Minibinder variants against a Flavobacteriaceae sorting domain protein

The target was the secretion system C-terminal sorting domain-containing protein from Flavobacteriaceae.

Target sequence: MKKGYFFFFTCIICLFFVQNTNAQKASTPIHHQQSIEGLSFYPNPVKSETGYITISSKLNSIKKIDIYNVLGKQLLTLKLKSKELNISNLKKGVYILKITENNVSETRKLIVL

Starting binder sequence: QNLSPKEIDAEFDELLRIRQSENFSESEIIRLLNMIPSSDFRSEMESLVKFLRSKGYSNKEIKKAVVAKIAEWLVDLLDQ

The two are predicted to dock like this:
């Protein structure tokens, strides 16, 4: 376990050097103020063996899903047309789940066991 | 160190709030270390901080590393 944190430090440094590409996104405040009505997702925590979570909202329209690890690295981005998000490729850990529907975004924690 | 699942979930929420803040002061790193209830794990994280400082890492980098390690530790507690 202690040997593994060396790789985590290397990843942190790499993310630090790619910092310029994200500055332009932060200037759209309307998209970050409002919540997605009726947004729910379950299970959370989710066991790795389950392999998916269910995401729903009142509008239930196509959602953009971004998943980040706790270090801020984006691990996954996709458009979700159904209710089920495949999480079978996520290791045990805590993740930041950003859900965007009709230009409205919410950020939630996702715990994989 | 017997945290209930609700207490662990609350610790995750606080940890992620700390991670999101733009506070990279030495006092914020000390606050982060002090939230660790296990004395053994806190000592391990203190050693990590000292090691990273010796390598020239910034407080921002150290904060992110310690947050990641605490998150891993909390997941292990939930998975018991």
């Amino acid at each position: 376990m202690k040997k593994g944190y060396f790789f985590f430090f290397t990843c942190i440094i790499c993310l630090f050097f790619v910092q310029n590409t994200n500055a332009q996104k932060a200037s759209t405040p309307i998209h970050h103020q409002q919540s997605i009505e009726g947004l729910s997702f379950y299970p959370n925590p989710v066991k790795s063996e389950t392999g998916y979570i269910t995401i729903s909202s009142k509008l239930n329209s196509i959602k953009k899903i971004d998943i980040y690890n706790v270090l801020g690295k984006q691990l996954l981005t996709l458009k979700l047309k159904s209710k089920e998000l495949n999480i079978s490729n996520l290791k045990k850990g805590v993740y930041i789940l950003k859900i965007t529907e009709n230009n409205v975004s919410e950020t939630r924690k996702l715990i994989v066991l | 160190q017997n945290l209930s699942p609700k207490e662990i979930d609350a610790e995750f929420d606080e940890l992620l709030r700390i991670r999101q803040s733009e506070n990279f002061s030495e006092s914020e790193i000390i606050r982060l270390l002090n939230m660790i209830p296990s004395s053994d794990f806190r000592s391990e994280m203190e050693s990590l901080v000292k090691f990273l400082r010796s390598k020239g890492y910034s407080n921002k980098e150290i904060k992110k590393a310690v947050v990641a390690k605490i998150a891993e530790w909390l997941v292990d507690l939930l998975d018991q």

All structures and changes in binding described here were computed, not measured.

Trial 1. D13K+R19F+K69V pushed predicted binding far below that of the starting design, which remained the baseline. In binder helix 1, D13 had formed a salt bridge with target K109, and R19 had hydrogen-bonded to the backbone of target V70 and L71. Binder K69 had no steady contact. The variant could not be placed reliably. Setting lysine against lysine and removing the hydrogen bonds were plausible costs, but no change was isolated.

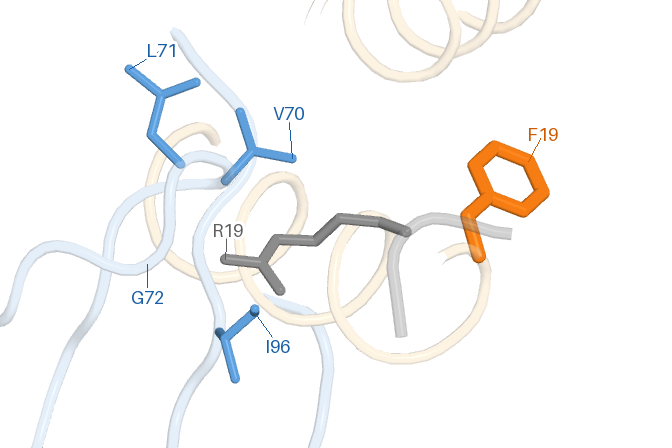
R19F overlaid on the earlier pose near target V70, L71, G72 and I96, with the old side chain gray, the new one orange and target residues blue. Only one of the repeated predictions is pictured each time, with dashes for its possible hydrogen bonds; the text follows the consensus of the predictions, so the two can differ.

Trial 2. Carrying K69I, the binder was predicted to attach less firmly, and the change was dropped. This helix 4 lysine had made no lasting contact with the target, yet the binding pose became uncertain without it. The contacts did not explain the decline.

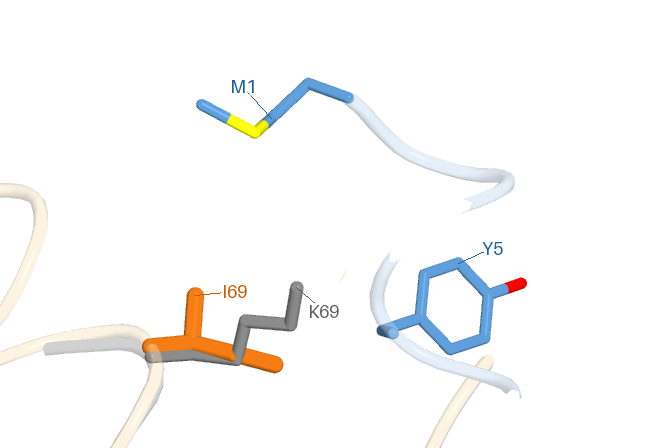
K69I overlaid on the earlier pose, with target M1 and Y5.

Trial 3. The L16I variant was a far stronger predicted binder than the baseline and replaced it. In helix 1, leucine had rested against target strand residues V94 and K109. Isoleucine kept only the K109 contact, while binder V67 gained one with target L71. Branching closer to the backbone may have let the helices settle better against the target.

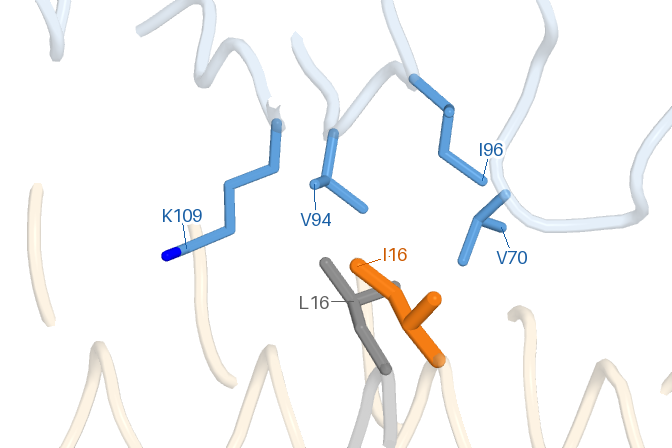
L16I beside target V70, V94, I96 and K109.

Trial 4. The change I16E brought a large decline in predicted binding, so I16 stayed. Isoleucine had lain against target K109, whereas the glutamate variant had no dependable placement. Although glutamate can pair with lysine, the result suggested that this site needed nonpolar contact with the lysine's hydrocarbon stem.

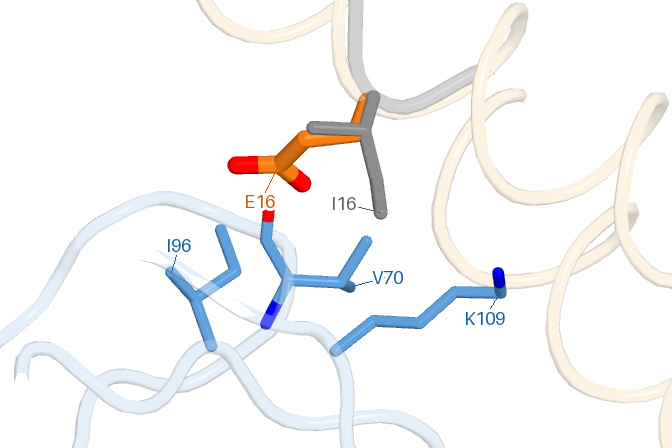
I16E overlaid on the earlier pose, with target V70, I96 and K109.

Trial 5. R19Y moved predicted binding downward and was not kept. Like arginine, tyrosine at this helix 1 position touched target L71 and hydrogen-bonded to its backbone. However, binder A71 lost its contact with target V70, so the rigid ring may have disturbed the fit along that target loop.

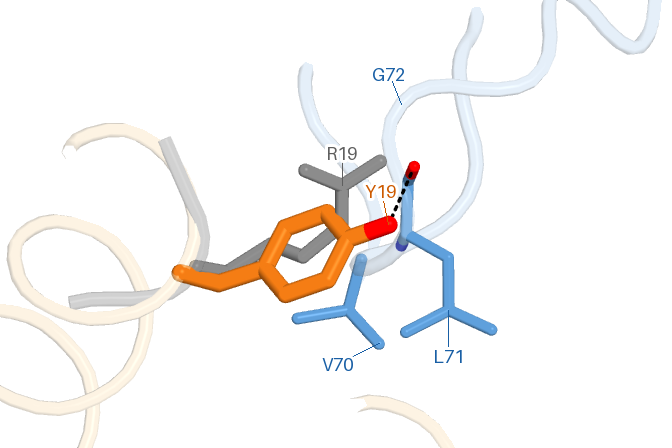
R19Y beside target V70, L71 and G72.

Trial 6. With F12I, the binder was expected to attach far more firmly, and the change joined L16I in the baseline. Both side chains reached from helix 1 to target V94, K109 and I111, but binder D9 now gained a backbone hydrogen bond with target K109. The smaller hydrophobic residue probably allowed a closer approach to the target strands.

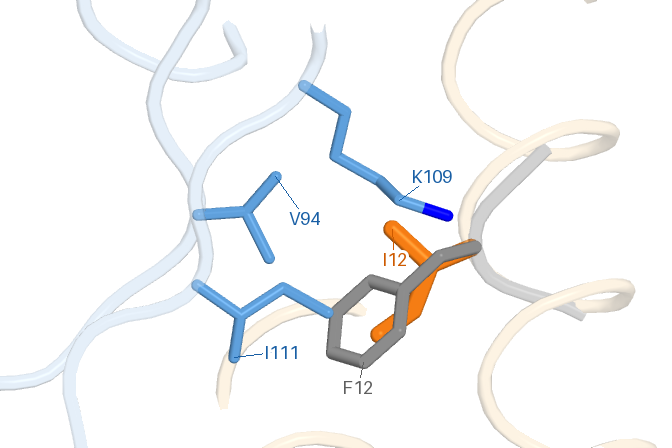
F12I with target V94, K109 and I111, the old binder overlaid on the new pose.

Trial 7. The E61Q variant was about equal to the baseline in predicted binding and was not adopted. Neither residue at this helix 4 position engaged the target steadily, which was consistent with the charge mattering little.

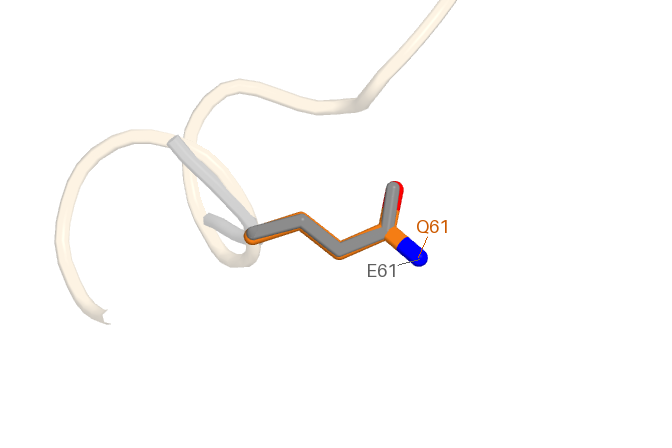
E61Q, with no target residue near enough to draw.

Trial 8. The binder received I16F, and the computed outcome was a steep decline in binding, leaving the baseline unchanged. Where isoleucine had touched target K109, phenylalanine also reached V70, V94 and I96. The pose shifted, though, and binder V67 came away from target L71. The ring apparently made its extra contacts at the expense of the overall fit.

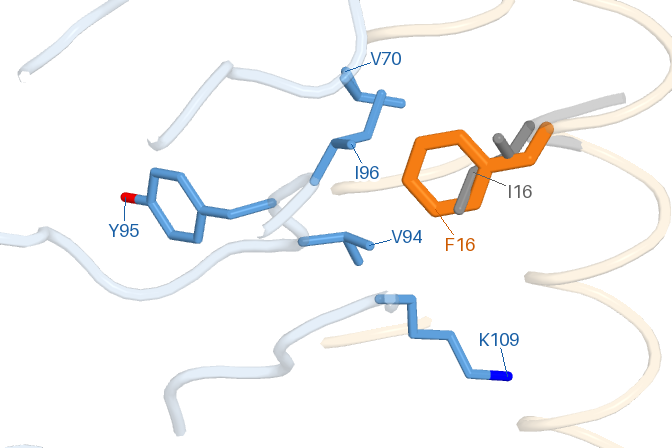
I16F among target V70, V94, Y95, I96 and K109.

Trial 9. R31I+K64V+V75Y drove predicted binding sharply down and was discarded. In binder helix 4, K64 had leaned on target L71, and V75 on target K92 and G93. Binder R31, in helix 2, had no stable contact. No reliable pose emerged for the variant. Tyrosine may have been too bulky to lie against the target backbone at G93, although the other changes could have contributed.

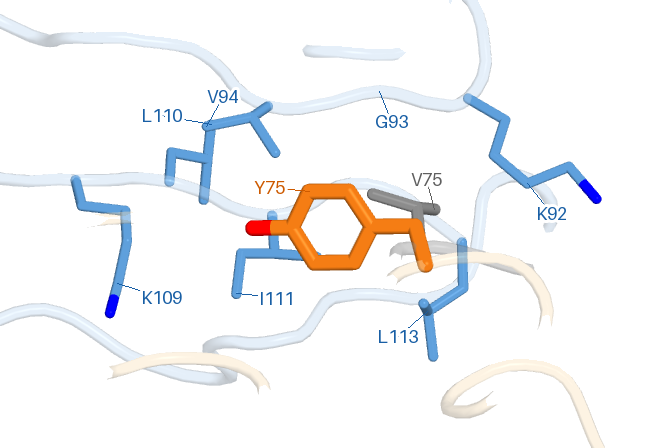
V75Y overlaid on the earlier pose, with target residues including K92, G93, V94 and I111.

Trial 10. Carrying N34M+K64V+L78I, the binder was modelled as attaching much less firmly, and the baseline stood. Binder position 34, in helix 2, made no steady contact before or after, and V64 still met target L71. Binder I78 kept leucine's contact with target I111 and added L113, but the backbone hydrogen bond between binder D9 and target K109 disappeared. Valine and isoleucine favor helices less than the residues they replaced and may have unsettled helix 4, though the cause remained unresolved.

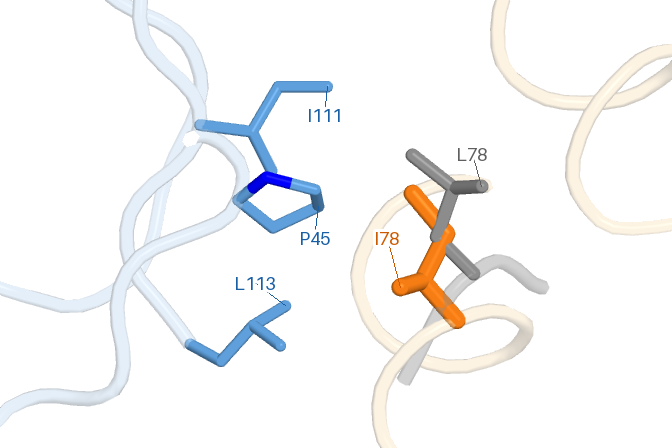
L78I beside target P45, I111 and L113.

Trial 11. The D40S variant was essentially no different from the baseline in computed binding, so the baseline was retained. Neither aspartate nor serine at this helix 3 position made persistent contact with the target.

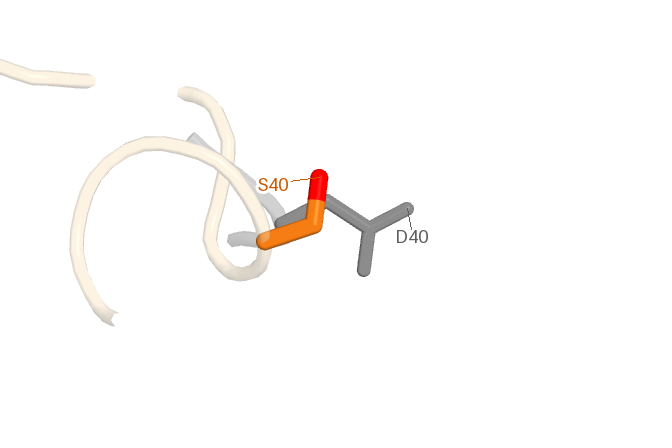
D40S, with no target residue close enough to show.

Trial 12. The changes E11M+R19M+D40S gave an improvement in predicted binding, and all entered the baseline. Binder R19 had by then only rested against target L71, without its earlier hydrogen bond, and methionine preserved that contact with an uncharged, flexible chain. Binder I16 gained contact with target V94, while binder positions 11 and 40 still had no steady partners. Methionine plausibly suited the hydrophobic loop, and D40S alone had been neutral, but R19M could not be credited separately from E11M.

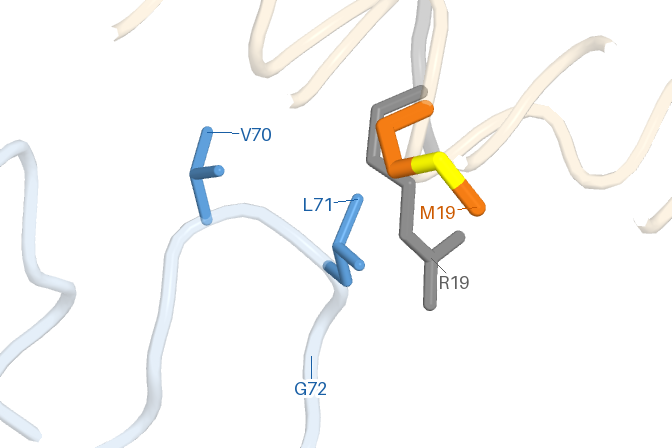
R19M beside target V70, L71 and G72.

Trial 13. L78W left predicted binding about where it was, and leucine stayed. Near the end of helix 4, leucine had touched target I111, and tryptophan extended to P45 and L113 as well. This edge of the site seemed to have room for a large ring without rewarding it.

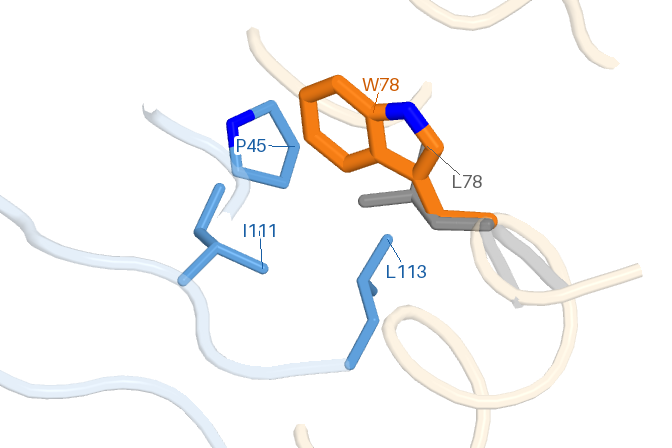
L78W beside target P45, I111 and L113.

Trial 14. With I16V+A71W+D79I, the binder was predicted to hold on far less firmly, and the changes were rejected. Binder I16 had nestled against target V94, I96 and K109, and binder A71 against target V70. Binder D79 had touched target L113 and formed a salt bridge with K92. The variant's placement was uncertain. A shortened side chain at 16, crowding at 71 or the missing charge at 79 could each have been responsible.

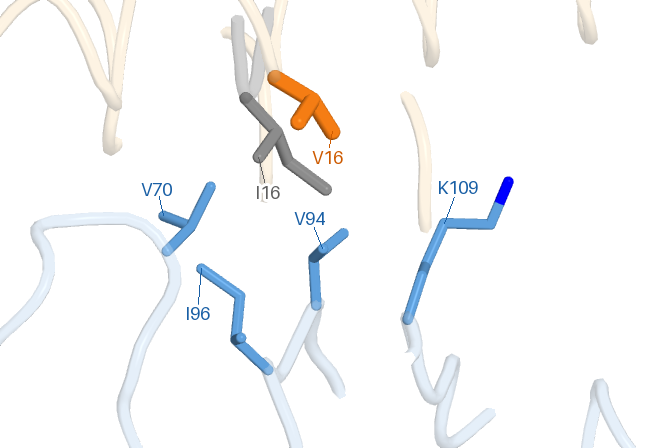
I16V overlaid on the earlier pose, with target V70, V94, I96 and K109.

Trial 15. The I12N variant was a far weaker predicted binder than the baseline and was set aside. Isoleucine had covered target V94, K109 and I111, and with asparagine no convincing pose remained. A polar amide was probably a poor match for this largely nonpolar patch, where it would shed water with little in return.

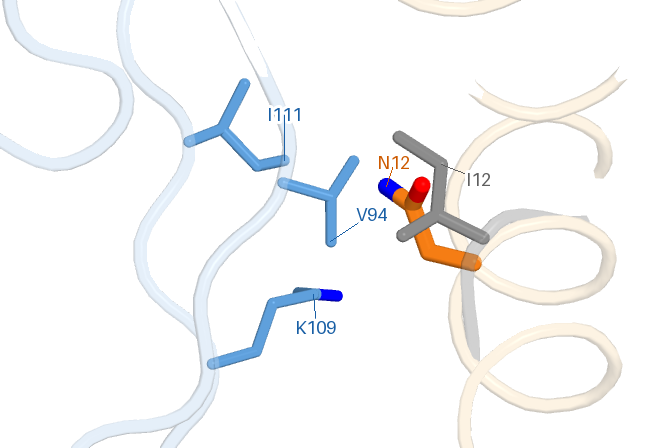
I12N overlaid on the earlier pose, with target V94, K109 and I111.

Trial 16. The change I12E produced a large fall in modelled binding, so I12 was kept. Glutamate still contacted target V94, K109 and I111, and even formed a salt bridge with K109. Elsewhere, binder I16 lost target V94, and binder A71 lost target V70. The new ion pair apparently could not repay the cost of putting a charge among hydrophobic side chains.

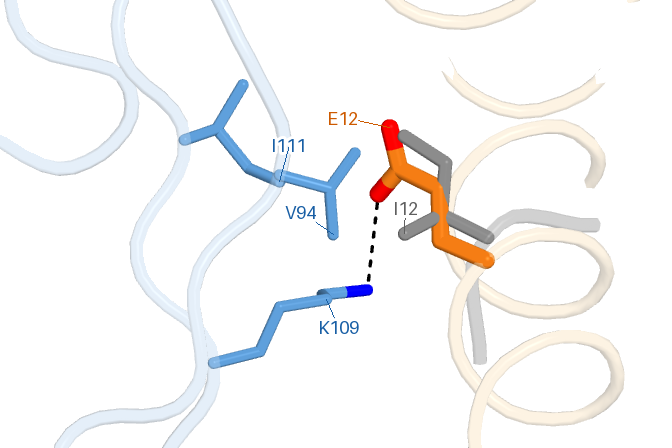
I12E beside target V94, K109 and I111.

Trial 17. I12F sent predicted binding far downward and was not carried forward. The restored phenylalanine met target V94, K109 and I111 just as isoleucine had, but the binder shifted and its I16 lost contact with target V94 and K109. Together with trial 6, this suggested that the ring prevented helix 1 from seating closely.

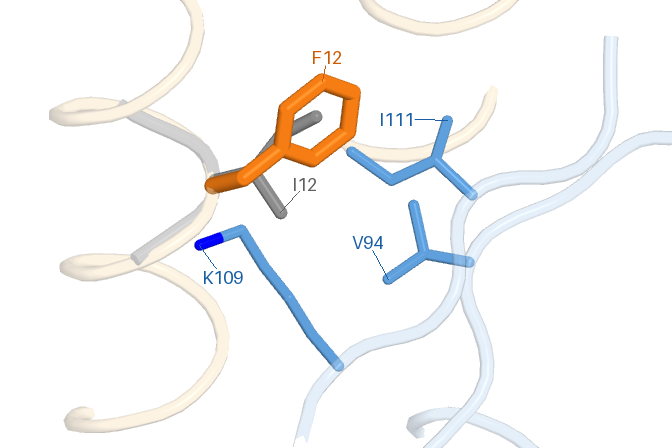
I12F with target V94, K109 and I111, the old binder overlaid on the new pose.

The best design overall was the baseline from trial 12, which carried E11M+F12I+L16I+R19M+D40S. It was predicted to bind far better than the start, with a confidently modelled interface.

Final binder sequence: QNLSPKEIDAMIDELIRIMQSENFSESEIIRLLNMIPSSSFRSEMESLVKFLRSKGYSNKEIKKAVVAKIAEWLVDLLDQ

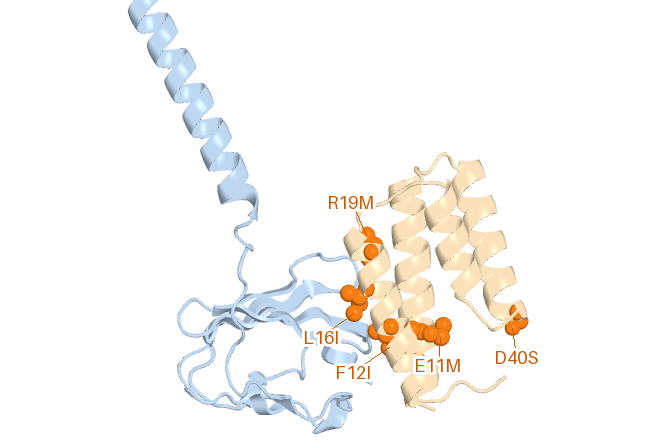
The final complex, with the target pale blue, the binder pale orange and side chains that differ from the start as orange spheres.

Against this target, the predictions favored compact hydrophobic side chains on binder helix 1, facing the strand surface of target V94, I96, K109 and I111. Isoleucine was the best residue tried at both 12 and 16. Phenylalanine and glutamate were strongly disfavored at either position, as were asparagine at 12 and even leucine at 16. Acidic partners for target K109 sat instead at binder D9 and D13. At binder position 19, methionine against target L71 was part of the best combination, while tyrosine did worse than arginine.

Helix 4 carried the rest of the favored interface. Binder K64, V67 and A71 lined the target loop at V70 and L71, binder V75 lay against target K92 and G93, and binder L78 met target I111, where tryptophan served about equally well. Binder D76 and D79 formed salt bridges with target K92. Large rings at binder 71 or 75, valine at 64 and loss of the acid at 13 or 79 appeared only in combinations with much weaker predicted binding, so the case for avoiding each was tentative. Overall, the predictions favored side chains that let both helices sit against the target together, and added contacts at one position were no guarantee of a gain.